Tuning a minibinder against a DUF2325 domain-containing protein

The surface our binder covers belongs to a DUF2325 domain-containing protein from Bacillales. Part of it is helical, displaying lysines, a glutamate and a methionine, and beside that lie glycine-rich loops carrying a phenylalanine. The binder, 65 residues long, lays two helices across this patch.

The target sequence: MKTVAIIGGSQTETFKKMGEKRGLIIEHHNGKTGGGSVEHYFQRIINKADVIIILKGAISHSSMWAVRELAEKKGKKIDYHDGFGASGALEKALQLSLPMPRKVSMTKAVE

The starting binder: MSRRANAYLDALLEFLDGFLKFLGKTGLSNEEKQDTFAKVEKILFKEARKEMAKIDAEDAANGIQ

Co-folded model of the target and the binder:
Amino acid sequence: MKTVAIIGGSQTETFKKMGEKRGLIIEHHNGKTGGGSVEHYFQRIINKADVIIILKGAISHSSMWAVRELAEKKGKKIDYHDGFGASGALEKALQLSLPMPRKVSMTKAVE
Amino acid sequence: MSRRANAYLDALLEFLDGFLKFLGKTGLSNEEKQDTFAKVEKILFKEARKEMAKIDAEDAANGIQ
């Protein structure tokens, strides 16, 4: 079972319930800090996570940079979701959580 | 949870996801969008928990899964 950190937005219960339907444990943080080091503020949620999704429209630029830097330092998979929709963010989290299939890229060939 | 109560929850989640997309298209600030969604989410989950519990009880009384 994978733990997904979602950073940004206010949709805590929505993310948790949608994640449960998909077999995911959701750790949600709205991306706001109370002052002090931004890195300290995000370190716990990033440590817990197997995968990190940032909601670009719902987080400050400085928080986004700090989360990205911490995720890279800790070797965590990270991706970004444009917009406020919950289902799209969770679909990205599922894709990041899977072993990488060595699929051939879907071509435009239509049969 | 019964199939009917799960269907209710699935419909609510679909609506909330759509409402998030709507908010994303407004000219509201990110803070306003987040505050608005939090209020709506709280109200709707409070009501949904009541309704889903009622559905579960009705279906259990009728032998429905």

Every structure here is modelled, and every effect on binding is a prediction rather than a measurement. Each trial mutates the binder and is compared with the parent sequence, the best design up to that point.

Problem 1. Binder D10 forms a salt bridge with target K21, the binder's own K21 grazes target S87, and binder E41 hydrogen-bonds to the backbone of target E13 and T14. Would D10E/K21L/E41D hurt binding?

Solution. Yes, it is predicted to hurt badly, and no reliable pose emerges. The shorter D41 may fall short of the target backbone, but any of the three mutations could be responsible.

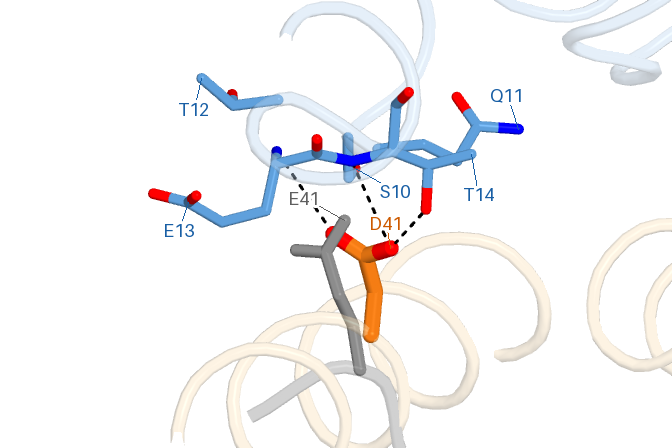
E41D beside target S10 through T14, with the old side chain gray, the new one orange and target residues blue. These views use one predicted model apiece and draw its polar contacts as dashes; the discussion ignores those that don't recur across predictions.

Problem 2. Binder L9 rests against target K21. A quick question: does L9R improve binding?

Solution. No, predicted binding is far worse, and the binder cannot be placed with confidence. Arginine beside a lysine probably brings charge repulsion.

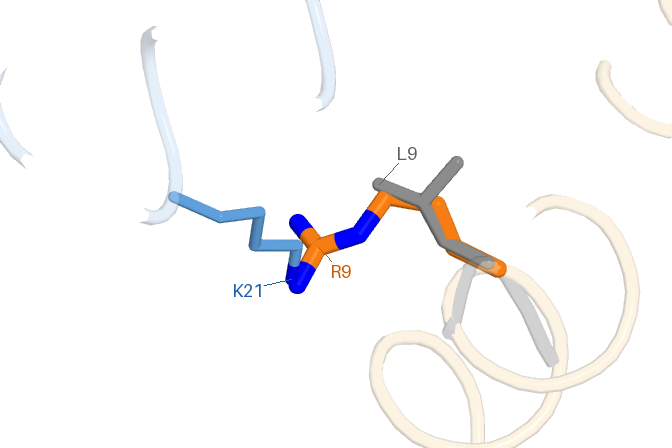
L9R near target K21, with the variant laid onto the parent's pose.

Problem 3. Binder E31 and R49 form salt bridges with target K32 and E13, respectively. Does E31D/R49M strengthen the binder's hold?

Solution. No, the modelled hold is much weaker, with no dependable pose. Methionine has no charge and aspartate has less reach, so either bridge may suffer.

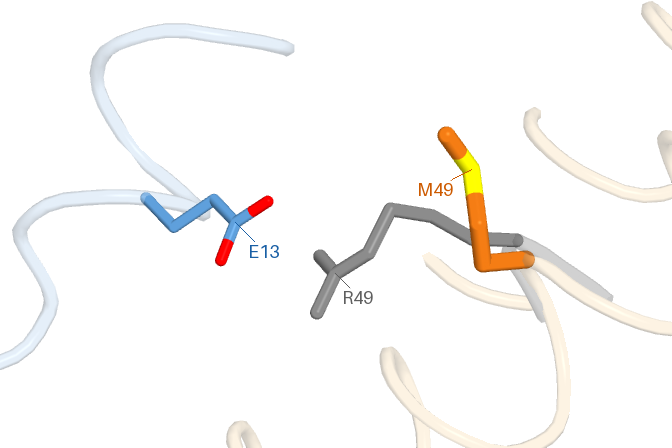
R49M near target E13, with the variant laid onto the parent's pose.

Problem 4. Binder L9 and D10 meet target K21, while binder Q34 lies against target G9 and F84. Tighter or looser binding after L9W/D10E/Q34M?

Solution. Much looser, by prediction. Tryptophan may crowd the target lysine, though without a trustworthy structure that is a guess among three changes.

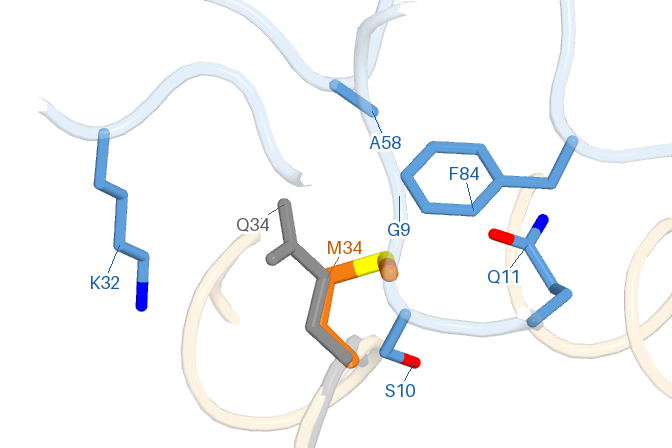
Q34M among target G9, S10, Q11 and F84.

Problem 5. Binder L9 touches target K21, and binder G24 has no steady partner. Does L9E/G24D leave binding unchanged?

Solution. No, predicted binding goes up, and this becomes the parent sequence. Binder E9 forms salt bridges with target K17 and K21, while binder D24 settles against target G83 and F84 and hydrogen-bonds to the F84 backbone. Elsewhere, binder K21 gains a hydrogen bond to target S87, and binder L20 loses touch with target G85 and A86. Both new acids plausibly help, but this trial cannot separate them.

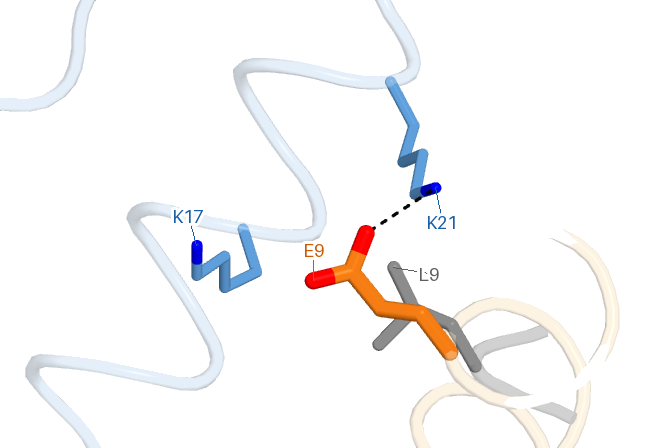
L9E beside target K17 and K21.

Problem 6. Binder L20 sits against target Q11 and F84, and binder F45 covers target E13, T14 and K17. Would L20F/F45D hurt how the binder sticks?

Solution. Yes, a large loss is predicted, and the pose becomes uncertain. Binder D45 may repel target E13, or the ring at position 20 may not fit.

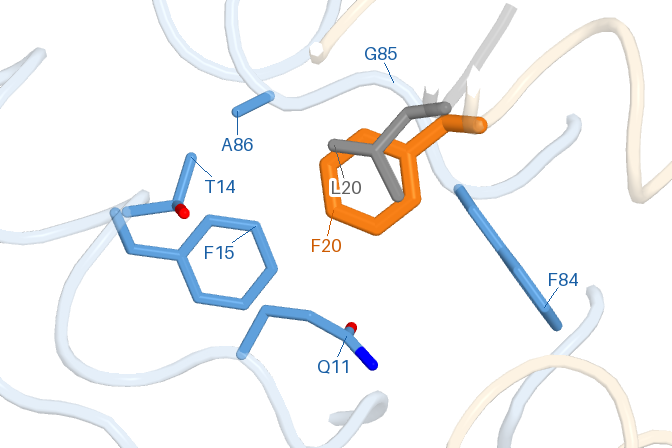
L20F among target Q11, T14, F15 and F84.

Problem 7. Now take binder L20 alone, against target Q11 and F84. Does L20V make the design bind better?

Solution. No, it is expected to bind far worse. There are no reliable contacts to explain why; perhaps valine, branching close to the backbone, sits awkwardly here.

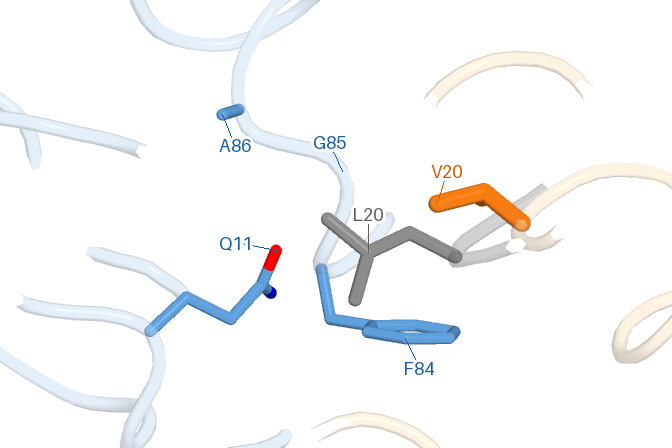
L20V beside target Q11, F84, G85 and A86.

Problem 8. Binder L13 nestles against target K17, M18 and K21. Does L13T strengthen binding?

Solution. No, computed binding weakens sharply, leaving no convincing pose. Small, polar threonine is probably a poor match for methionine and the hydrocarbon stems of the lysines.

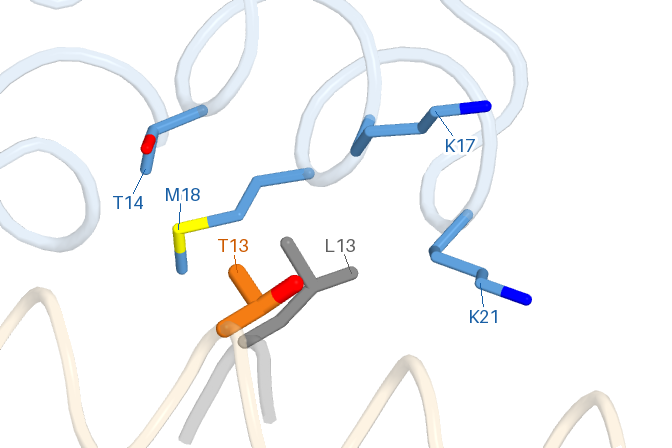
L13T facing target T14, K17, M18 and K21.

Problem 9. Binder D24 and Q34 both touch target F84, and Q34 also reaches target G9 and S10. Tighter or looser after D24W/Q34W?

Solution. Far looser in the prediction, with the binder's position unresolved. Two bulky rings may overfill the space by the loops, and the hydrogen-bonding aspartate is gone.

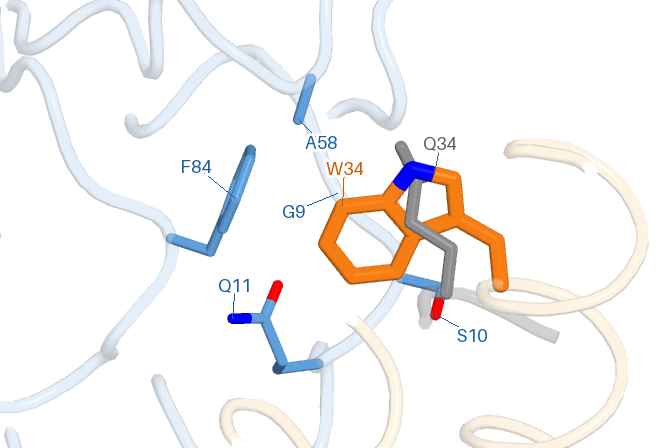
Q34W among target G9, S10, A58 and F84.

Problem 10. Binder F37 leans on target Q11 and T14. Does F37T leave binding unchanged?

Solution. No, predicted binding rises greatly, and F37T joins the parent sequence. Binder T37 touches target S10 and Q11. Binder N30 trades contact with target F84 for A58, and binder Q34 gains a hydrogen bond to the backbone of target A58. The smaller side chain may let the second helix settle differently against the loops.

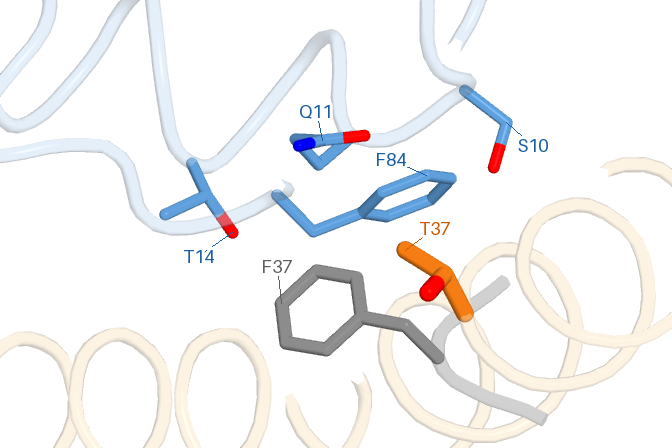
F37T beside target S10, Q11, T14 and F84.

Problem 11. Binder L20 touches target Q11 and F84, binder Q34 hydrogen-bonds to target S10, K32 and A58, and binder T37 meets target S10 and Q11. Would L20G/Q34S/T37F hurt binding?

Solution. No, it is actually predicted to help, and all three mutations pass into the parent sequence. Binder G20 only brushes target F84 and G85, binder S34 retains a backbone hydrogen bond to target S10 and contact with F84, and binder F37 returns to target Q11 and T14. Binder K21 now touches target G85, while binder E9 loses its bridge to target K17. These contacts do not readily explain the gain. Perhaps shrinking positions 20 and 34 makes room for the ring.

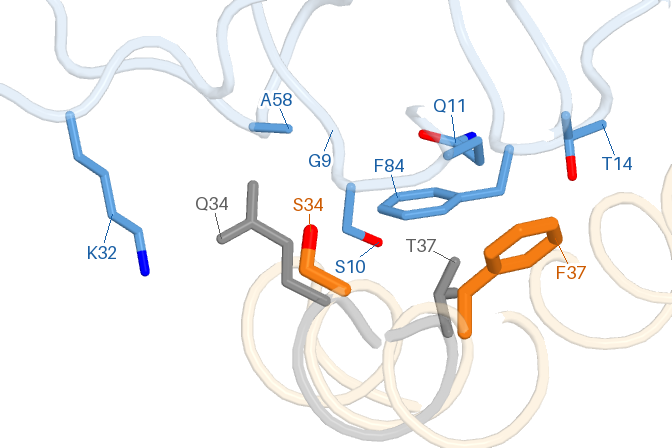
Q34S/T37F among target S10, Q11, T14 and F84.

Problem 12. Binder D10 pairs with target K21, and binder L13 lies against target T14, K17, M18 and K21. Quickly, does D10L/L13R improve binding?

Solution. No, it is predicted to be far worse, with no credible pose. Removing an acid and adding a base likely both work against a lysine-rich patch.

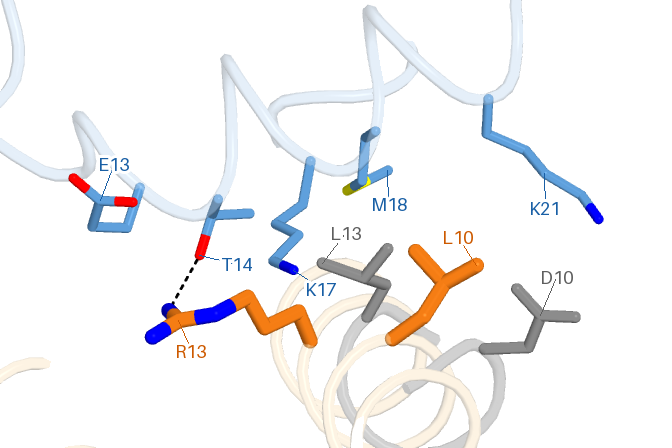
D10L/L13R facing target K17, M18 and K21.

Problem 13. Binder N6 hydrogen-bonds to target K21, binder D17 to the backbone of target A86 and S87, and binder F37 touches target Q11 and T14. Does N6D/D17L/F37D strengthen the hold?

Solution. No, expected binding is much weaker, and the placement is doubtful. Leucine cannot replace the hydrogen bonds of D17, although the other mutations may also contribute.

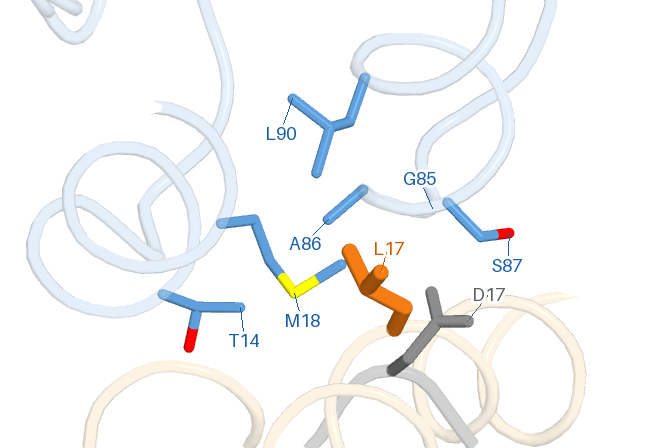
D17L among target M18, G85, A86 and S87.

Problem 14. Besides those backbone bonds, binder D17 hydrogen-bonds to the target S87 side chain and touches target M18. Tighter or looser after D17P?

Solution. Much looser, as modelled, without a settled pose. Proline removes the carboxylate and probably distorts the first helix too.

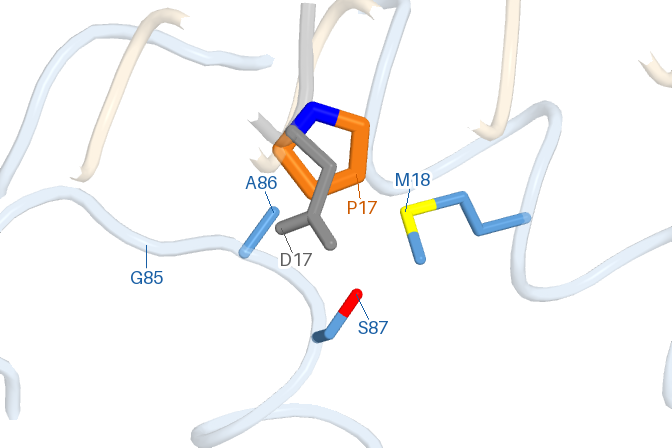
D17P beside target M18, G85, A86 and S87.

Problem 15. Binder E9 lies against target K21 in a salt bridge. Does E9T leave binding unchanged?

Solution. No, predicted binding drops steeply. Binder T9 hardly reaches target K21, binder N6 loses its hydrogen bond to that lysine, and binder D10 no longer fits snugly against it. The glutamate's length and charge seem to steady the whole cluster.

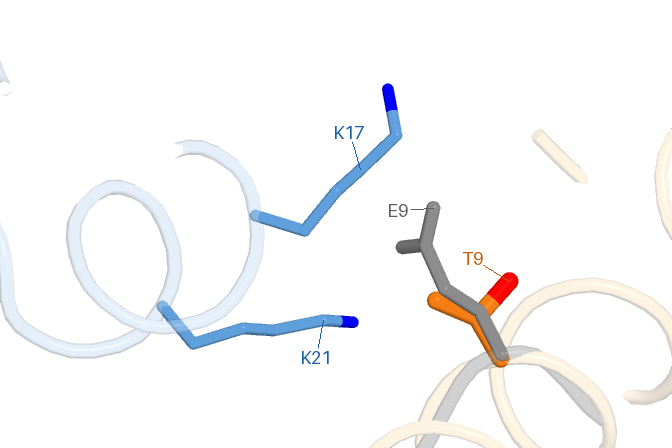
E9T near target K17 and K21.

Problem 16. Binder D17 contacts target M18, A86 and S87, and binder F37 rests on target Q11 and T14. Would D17E/F37Y hurt binding?

Solution. Yes, it is predicted to hurt. Binder E17 keeps the hydrogen bonds but exchanges target M18 for G85, which binder K21 stops touching. Binder Y37 adds contact with target F84 and a hydrogen bond to target T14. The larger side chains may fit less comfortably despite these additions, but neither is tested alone.

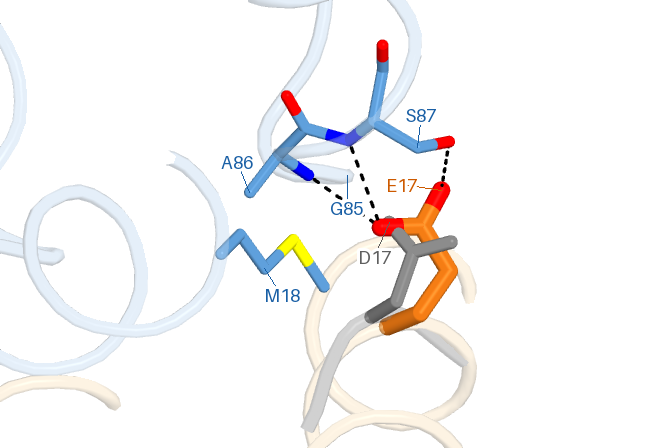
D17E beside target M18, G85, A86 and S87.

The best design is that of trial 11. It differs from the start by L9E/L20G/G24D/Q34S and is predicted to bind far better, in a confidently modelled pose.

Its sequence: MSRRANAYEDALLEFLDGFGKFLDKTGLSNEEKSDTFAKVEKILFKEARKEMAKIDAEDAANGIQ

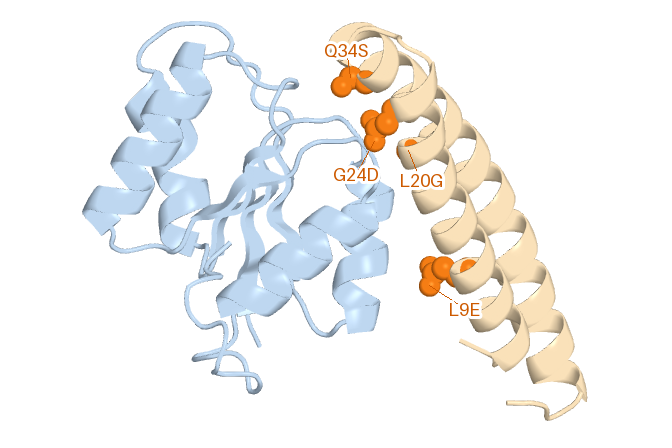
The whole final complex, with the target pale blue, the binder pale orange and side chains that differ from the start as orange spheres.

So what does this target want? On the binder's first helix, the predictions favor acids at positions 9 and 10 around target K21, with N6 adding a hydrogen bond. They favor leucine at 13 against target M18, and aspartates at 17 and 24 to bond with the target backbone at A86, S87 and F84. Single mutations support E9 and L13 most directly, whereas D24 is only ever changed in company.

On the second helix, the favored design pairs binder E31 with target K32 and binder R49 with target E13, bonds binder E41 to the backbone of target E13 and T14, and lays binder F45 over that target helix. Binder positions 20, 34 and 37 are best chosen together: threonine at 37 beats phenylalanine alongside L20 and Q34, yet phenylalanine with G20 and S34 does better still.

The predictions disfavor arginine facing the target's helical lysines, threonine at binder position 9 or 13, valine at 20 and proline at 17. With less certainty about the cause, they also disfavor combinations that crowd the target's loops with tryptophan or strip charged partners from the interface.